# Antibody Fv variants against an addiction module protein

The target is an addiction module protein from Gammaproteobacteria.

Target sequence: MSAQTLRQQVHHIADELPPEATWDDVLYQVELHASIERGLAQVRAGNTIPAEDVRAQLQAELKATQ

Starting Fv, with the heavy chain (HC) and light chain (LC) each numbered sequentially: VH: QVQLVQSGAEVKKPGASVKVSCKAFYYTFTYFPIHWVRQAPGQGLEWVGWIYVLGGKTRYAQKFQGRVTMTRDTSISTAYMELSRLRSDDTAVYYCARQHGITVAITIGYWGQGTMVTVSS VL: DIQMTQSPSSVSASVGDRVTIACQASQSVSNRLNWYQQRPGKAPQLLIYKASTLQSGVPSRFSGSGSGTDFTLTINSLQPEDFATYYCQQGYYYPATFGGGTKLEIK

A model of the two together, with the target as the first chain:
Amino acid sequence: MSAQTLRQQVHHIADELPPEATWDDVLYQVELHASIERGLAQVRAGNTIPAEDVRAQLQAELKATQ
Amino acid sequence: QVQLVQSGAEVKKPGASVKVSCKAFYYTFTYFPIHWVRQAPGQGLEWVGWIYVLGGKTRYAQKFQGRVTMTRDTSISTAYMELSRLRSDDTAVYYCARQHGITVAITIGYWGQGTMVTVSS
Amino acid sequence: DIQMTQSPSSVSASVGDRVTIACQASQSVSNRLNWYQQRPGKAPQLLIYKASTLQSGVPSRFSGSGSGTDFTLTINSLQPEDFATYYCQQGYYYPATFGGGTKLEIK
């Protein structure tokens, strides 16, 4: 899979929820993913530090959660 | 590469409060929760709680509810744990630690060096 | 709270031995079981997460297995640097809870 769709990402979040997860946990995950995507967009636009380091770190951490 | 550096050892009297700091290096501080875990001398590990650095929401183990406050300052990539109304059985090494991965299940990946808190009269 | 029971509480073994440490949860924690190594005087370090996935940089002589309530950590070909205390931890229910630890002594 070269890239995950938003739908696939939301399904993964749901599949990983433990039984005591709250709406705050879900909100956190959604806001985190949105914050990461906004940060990547800023890096692609040349407004922050190099995208390669940020992408590699995020990809490694996302892979660790799957 | 991920590194968490904690404040120095503290000696406190019963009834006092302690605030331990934890400065994060070499990762985006807001992307991962910070856990606090303690270890009494010669004993096992006990989870105190965590803070979602993004947004600042917290969750504490029930036994610490009402005595612990976890905060962070994103401008200096630093998390804090304050424990009030200290008792002698709060004597422990307190670790801050970063969540492993982007998940809601508790997996603790990278640990600070620990801060010894001694509570004695 | 979920009770995590480790056995044995201590073990002595020789370099080159295979050691197995057991961890039992008081109810199912799915695969949300992690293993930590703590060397004397040091902070714990993540060894294995999600029951069987090795953390980056952990030697392949370490492996984990199990799901539900029964989990094992196995160290093949024990090395001198493996002298440490090992903890299991469930992250499925709040609060997260740890086993009592297994102290591994190298003869």

All structures and outcomes described here are computed predictions rather than measurements.

## Heavy-chain loops on the target helices

Mutant 1 carries HC F32->Y in CDR-H1, where the phenylalanine rests against target E61. If this substitution is introduced, binding is predicted to stay about the same. The added hydroxyl hydrogen-bonds to E61, but E61 loses its salt bridge with HC R98 and its bond to the HC G101 backbone, while HC I102 leaves target L62. Gain and losses may cancel. The starting Fv remains the parent, the best design so far on which each mutant is built.

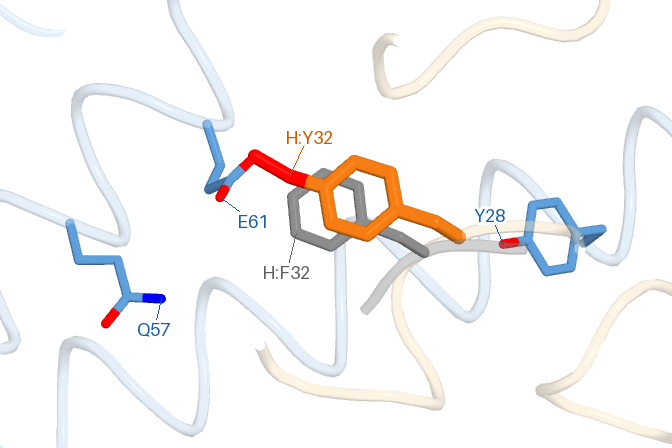
HC F32->Y near target Y28, Q57 and E61, with the old side chain gray, the new one orange and target residues blue. The close-ups each come from a single predicted structure, whose polar contacts are dashed; the description keeps to bonds found in a majority of the models.

Mutant 2 combines HC Y31->R, Y52->D and V104->I, one in each heavy-chain CDR. In the parent, HC Y31 lies against target L32, I36 and L58, HC Y52 meets target D25 and Y28, and HC V104 contacts target L17, P18, D25 and Q29. Relative to the parent, the set makes the predicted interaction far weaker, and it is dropped. The complex cannot be modelled reliably, so no contacts indicate which substitution is responsible.

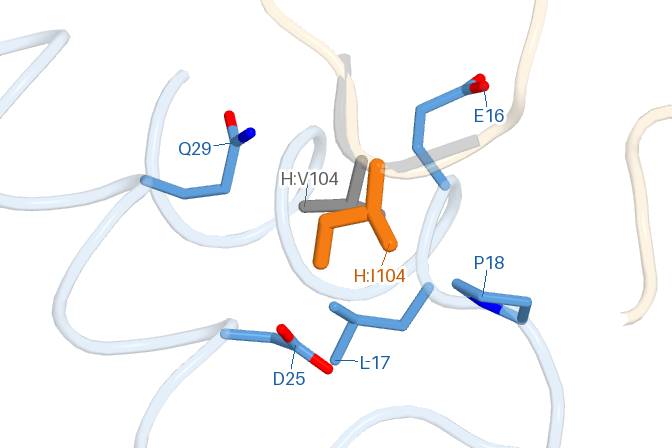
HC V104->I with target E16, L17, P18, D25 and Q29.

Mutant 3, HC I102->G, removes a CDR-H3 side chain that touches target L32 and L62. The prediction is essentially unchanged binding, and the parent stays. Glycine makes no persistent contact, and HC F32 also parts from target E61. The contacts do not explain why these losses cost so little.

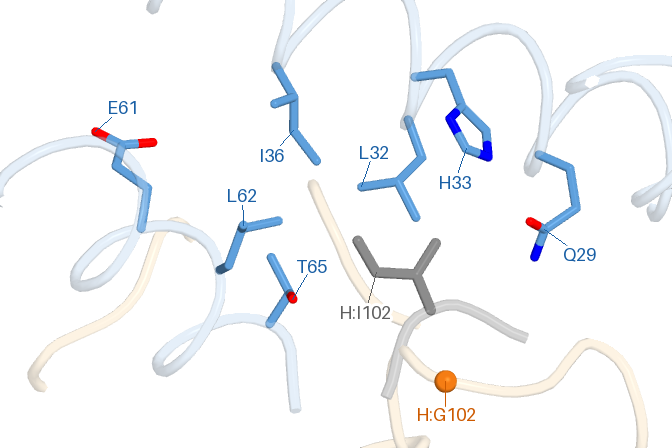
HC I102->G among target residues including Q29, L32, I36 and L62.

Mutant 4 carries HC Y52->D alone. This CDR-H2 tyrosine hydrogen-bonds to target D25 and leans on both D25 and Y28. With aspartate introduced, binding is expected to weaken greatly, and the substitution is not kept. Again no dependable bound arrangement emerges. A carboxylate beside target D25 would probably be repelled, and the ring contact would be lost too. This substitution could by itself account for mutant 2.

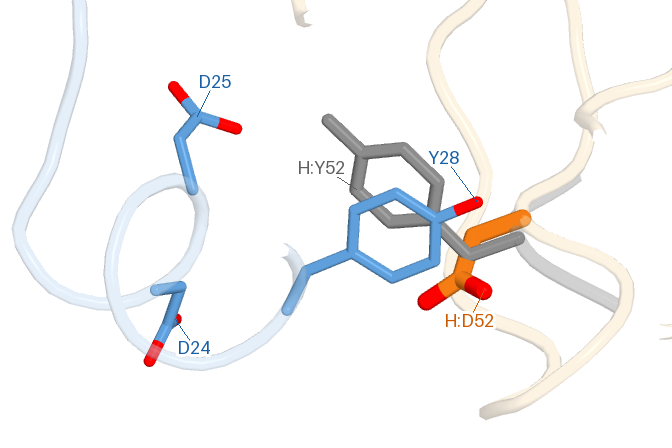
HC Y52->D with target D24, D25 and Y28.

Mutant 5, HC P33->L, replaces a CDR-H1 proline that sits against target Y28. The modelled interaction is neither stronger nor weaker than the parent's, so proline stays. Leucine only grazes Y28, while HC I102 gains contact with target I36. The larger side chain seems to be tolerated without adding useful packing of its own.

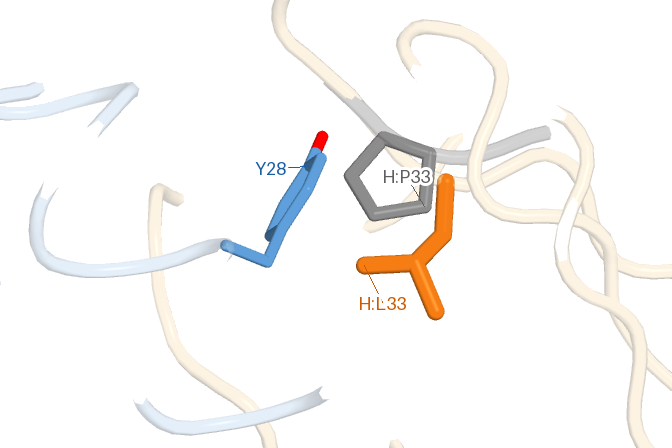
HC P33->L beside target Y28.

Mutant 6 is HC Y31->F. The tyrosine covers target L32, I36 and L58, and its backbone hydrogen-bonds to target Y28. Predicted binding is about level with the parent, which is retained. Phenylalanine preserves all these contacts, while HC I102 gains a backbone bond to target Q29 and loses target L62. On this hydrophobic patch the hydroxyl appears dispensable.

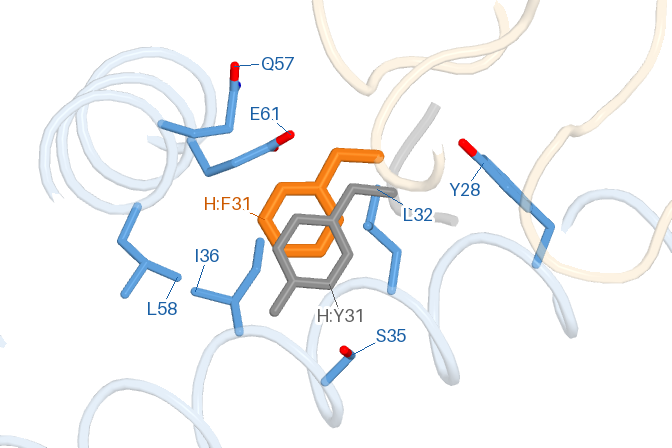
HC Y31->F among target residues including Y28, L32, I36 and L58.

## Around target E16 and Q29

Mutant 7 carries LC R32->Y in CDR-L1. The arginine forms a salt bridge with target E16 and a hydrogen bond to its backbone. If tyrosine takes its place, binding is predicted to improve, and this mutant becomes the parent. Tyrosine hydrogen-bonds to E16, while the HC G101 backbone loses its bond to target E61. The contacts alone do not explain the gain, although a fairly rigid, neutral donor may cost less to order and desolvate than arginine.

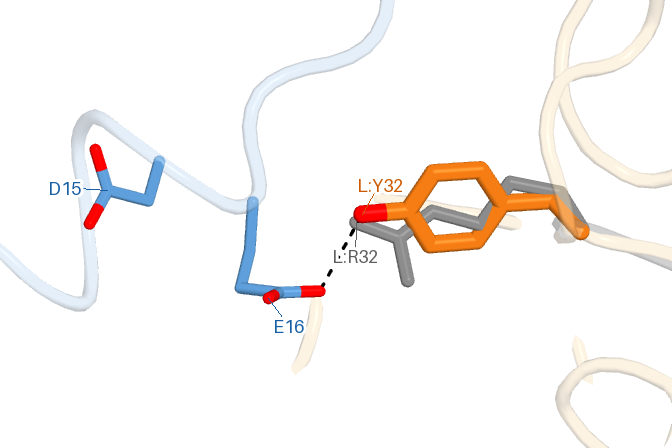
LC R32->Y near target D15 and E16, with the old binder overlaid on the new pose.

Mutant 8 combines HC Y31->D, K57->R and I102->P. Both HC Y31 and HC I102 contact target L32 and I36 in this parent, and HC K57 in CDR-H2 just reaches target D24. Relative to the parent, the computed interaction is weaker, and the set is discarded. The binder shifts, with salt bridges from HC R57 to target D24 and from HC R98 to target D53. HC D31 keeps only the backbone bond to target Y28, and HC P102 touches target L32 and bonds through its backbone to Q29. Neither covers target I36, so lost hydrophobic contact may outweigh the new charge pairs, though no substitution is isolated.

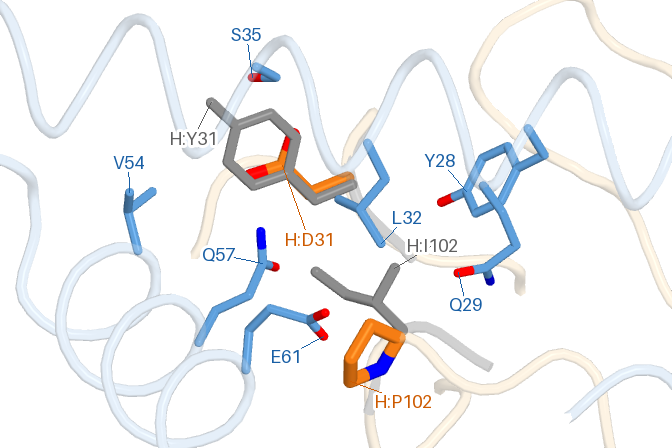
HC Y31->D and I102->P near target Y28, Q29 and L32, with the old binder overlaid on the new pose.

Mutant 9, HC V104->L, lengthens a CDR-H3 side chain lodged among target L17, P18, D25 and Q29. The prediction is improved binding, and leucine joins LC Y32 in the parent. It reaches target Y28 in place of L17 and keeps its other partners. HC T103 now meets target E16, HC L54 meets target L32, and the HC I102 backbone bonds to target Q29, while HC Y31, P33 and L54 give up contacts with target Y28. Leucine may fill the site better and reseat the neighbouring loops.

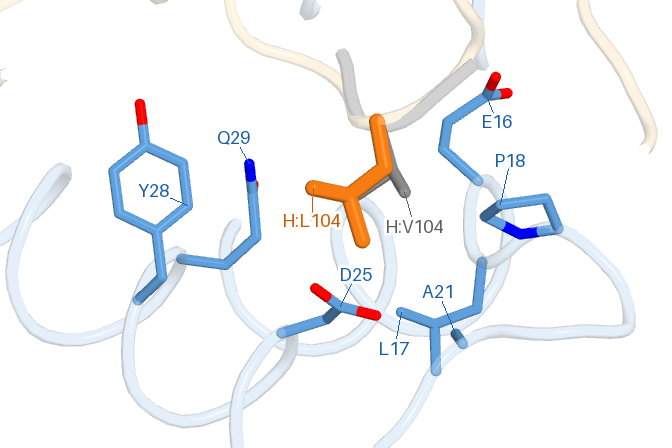
HC V104->L near target L17, P18, D25, Y28 and Q29, with the old binder overlaid on the new pose.

## CDR-H1, CDR-H2 and CDR-L3

Mutant 10 joins HC F32->G to LC Y93->W and LC Y94->G in CDR-L3. HC F32 now only brushes target V54 and Q57. LC Y93 lies on target P19 and E20, and LC Y94 engages E20 through both packing and a backbone bond. With these substitutions, binding is expected to weaken sharply, and none is kept. LC W93 preserves its contacts, LC G94 retains only the backbone bond, and HC G32 skims target Y28 and L32. HC Y31 loses target L32. The glycines may strip away packing and loosen their loops, but their effects cannot be separated from the tryptophan's.

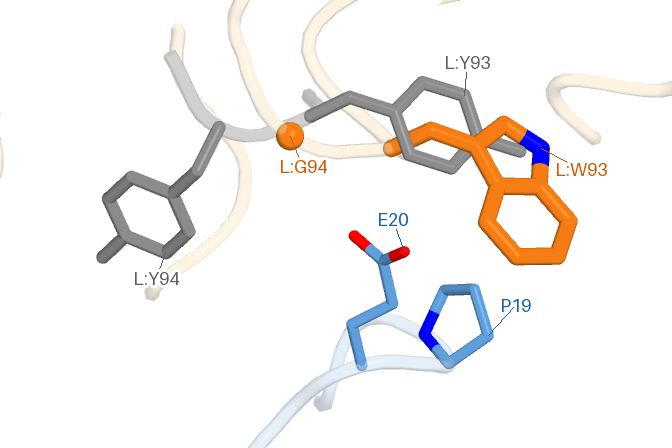
LC Y93->W and Y94->G with target P19 and E20.

Mutant 11 repeats HC F32->Y on the current parent, where the ring has marginal contact with target V54 and Q57. The predicted interaction is neither stronger nor weaker, and the parent stands. Tyrosine settles against Q57, a contact that is probably too peripheral to matter much.

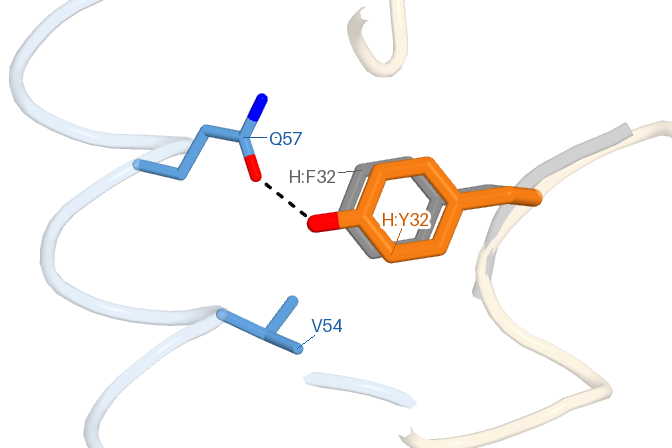
HC F32->Y with target V54 and Q57.

Mutant 12, HC G55->R, adds a side chain at a CDR-H2 position with no lasting target contact. Predicted binding falls far below the parent's, so glycine stays. Arginine lies against target E31 and forms a salt bridge with it. In CDR-H3, HC T103 loses target E16, and HC L104 exchanges target Y28 for L17. These contacts hardly explain so large a drop. Glycine may permit a backbone turn that arginine strains.

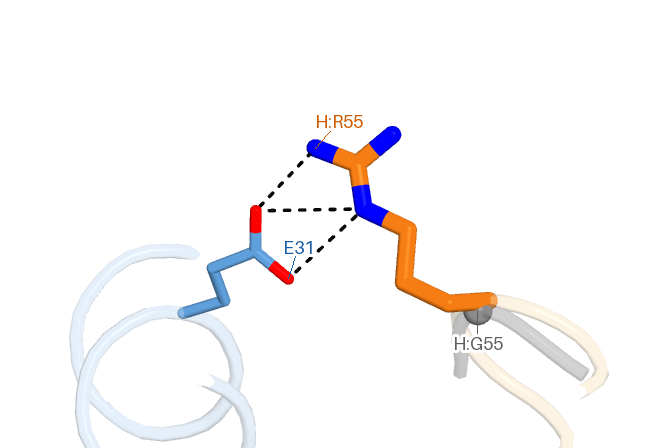
HC G55->R beside target E31.

Mutant 13 is HC Y31->N, replacing a ring that now spans target L32, I36 and V54. If asparagine is introduced, binding is predicted to weaken greatly, and tyrosine is retained. Asparagine reaches only L32, and target Y28 gains contact with HC L54 while losing HC L104. Given that phenylalanine is tolerated, the likely cause is that a short polar side chain cannot cover this hydrophobic patch.

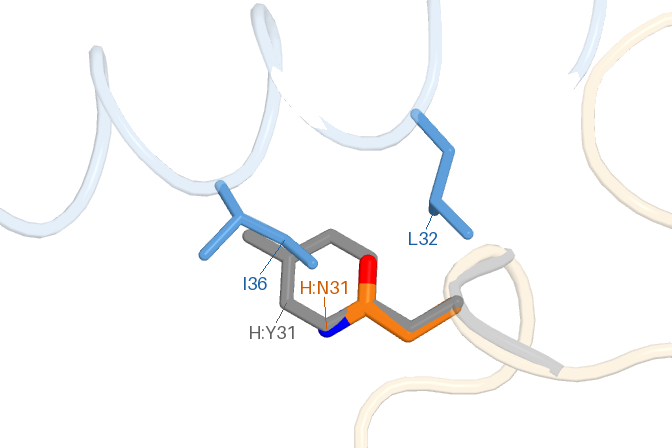
HC Y31->N near target L32 and I36, with the old binder overlaid on the new pose.

Mutant 14 combines HC T30->I, HC L54->E and LC Y94->R. HC T30 lightly touches target L32, HC L54 rests on target E31 and L32, and LC Y94 holds target E20. Relative to the parent, the modelled interaction is far weaker, and the set is dropped. HC I30 has no stable contact, and HC E54 only skirts target Y28, L32 and S35. LC R94 leaves target E20 for a salt bridge with D25, and CDR-H3 loses contacts with target E16, Y28 and Q29. A glutamate near target E31 and the release of E20 are both plausible costs, neither tested alone.

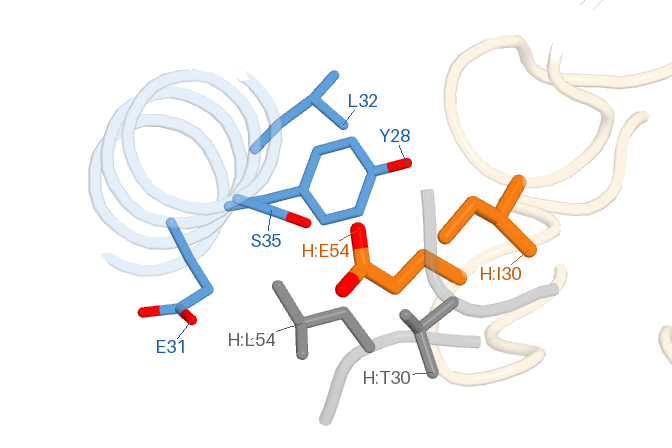
HC L54->E and T30->I with target Y28, E31, L32 and S35.

## Around target D25, E16 and Q57

Mutant 15 combines HC F32->Y, Y52->R and Y110->K. HC F32 grazes target V54 and Q57, HC Y52 hydrogen-bonds to target D25 and lies against Y28, and HC Y110 in CDR-H3 has no regular target partner. The prediction is improved binding, and all three substitutions pass into the parent. HC R52 forms a salt bridge with D25 while still contacting Y28. HC Y32 only brushes Q57, HC K110 stays unengaged, and HC L104 loses target Y28. Charge pairing at D25 is a plausible source of the gain and fits the opposite result with aspartate, but no mutant isolates the arginine.

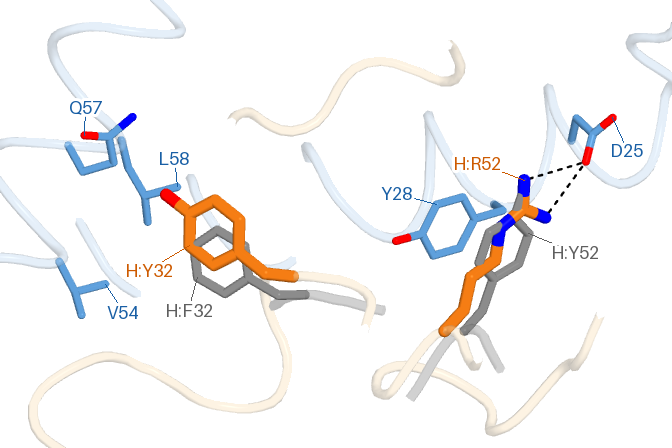
HC Y52->R and F32->Y with target D25, Y28, V54, Q57 and L58.

Mutant 16, LC K50->H, replaces a CDR-L2 lysine that forms a salt bridge with target E16. With histidine introduced, binding is expected to stay about the same, and lysine remains. Histidine makes no sustained target contact. The salt bridge may contribute little, perhaps because LC Y32 also engages E16.

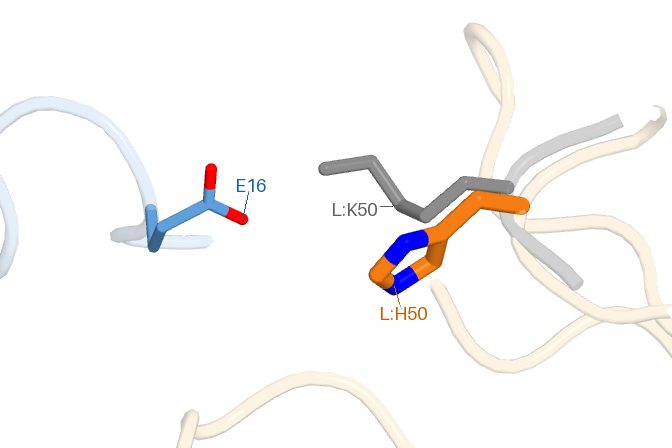
LC K50->H beside target E16.

Mutant 17 carries HC R98->L at the base of CDR-H3, where arginine makes only glancing contact with target Q57. Relative to the parent, the predicted interaction is weaker, and arginine stays. Leucine does not engage the target, and HC L54 gains contact with target Y28. Direct contacts do not account for the decline. Arginine may support the loop's shape or complement the acidic target from a distance.

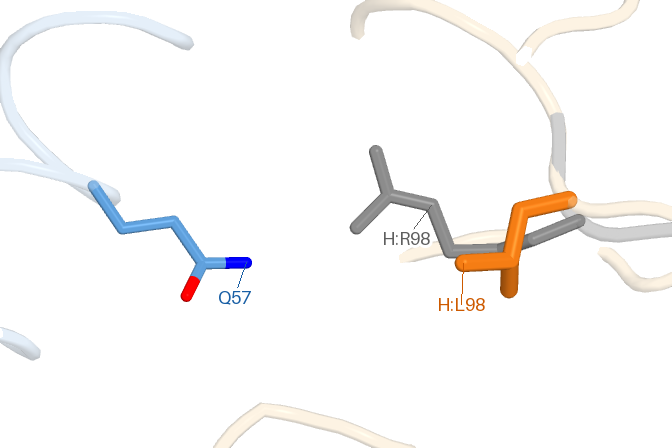
HC R98->L beside target Q57.

## The interface as a whole

The best design overall is mutant 15, which is predicted to bind far better than the starting Fv. It carries LC R32->Y together with HC F32->Y, Y52->R, V104->L and Y110->K.

Final sequence: VH: QVQLVQSGAEVKKPGASVKVSCKAFYYTFTYYPIHWVRQAPGQGLEWVGWIRVLGGKTRYAQKFQGRVTMTRDTSISTAYMELSRLRSDDTAVYYCARQHGITLAITIGKWGQGTMVTVSS VL: DIQMTQSPSSVSASVGDRVTIACQASQSVSNYLNWYQQRPGKAPQLLIYKASTLQSGVPSRFSGSGSGTDFTLTINSLQPEDFATYYCQQGYYYPATFGGGTKLEIK

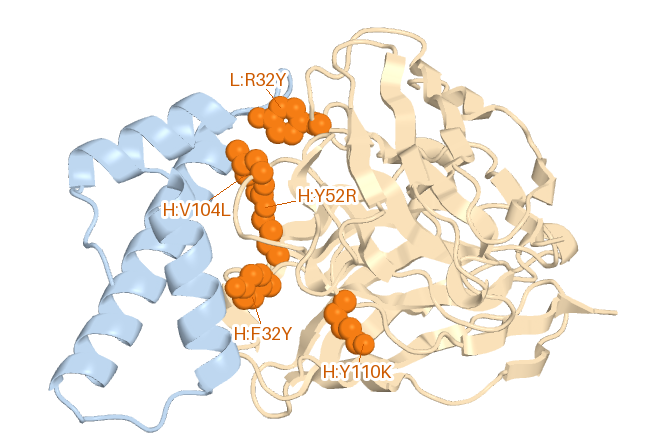
The final complex, with the target pale blue, the binder pale orange and side chains that differ from the start as orange spheres.

The predictions favor hydrophobic cover over target L32 and I36, above all an aromatic ring at HC 31, where tyrosine and phenylalanine serve alike. HC L54 and HC I102 add to this cover, although the latter's side chain is dispensable in the starting Fv. At HC 104, leucine is preferred to valine against target P18, D25 and Q29.

Along the target's acidic surface, the favored design offers HC R52 to D25, HC K57 to D24 and a neutral hydrogen-bond donor, LC Y32, to E16. Aromatic side chains at LC 92 to 94 line the target loop from P18 to E20.

The predictions argue against aspartate at HC 52, a short polar residue at HC 31, arginine in place of HC G55 and leucine in place of HC R98. Combinations that remove LC Y94 also fare poorly. An added salt bridge is no assurance of better predicted binding: this target appears to reward charge pairing only where hydrophobic packing and loop shape are preserved.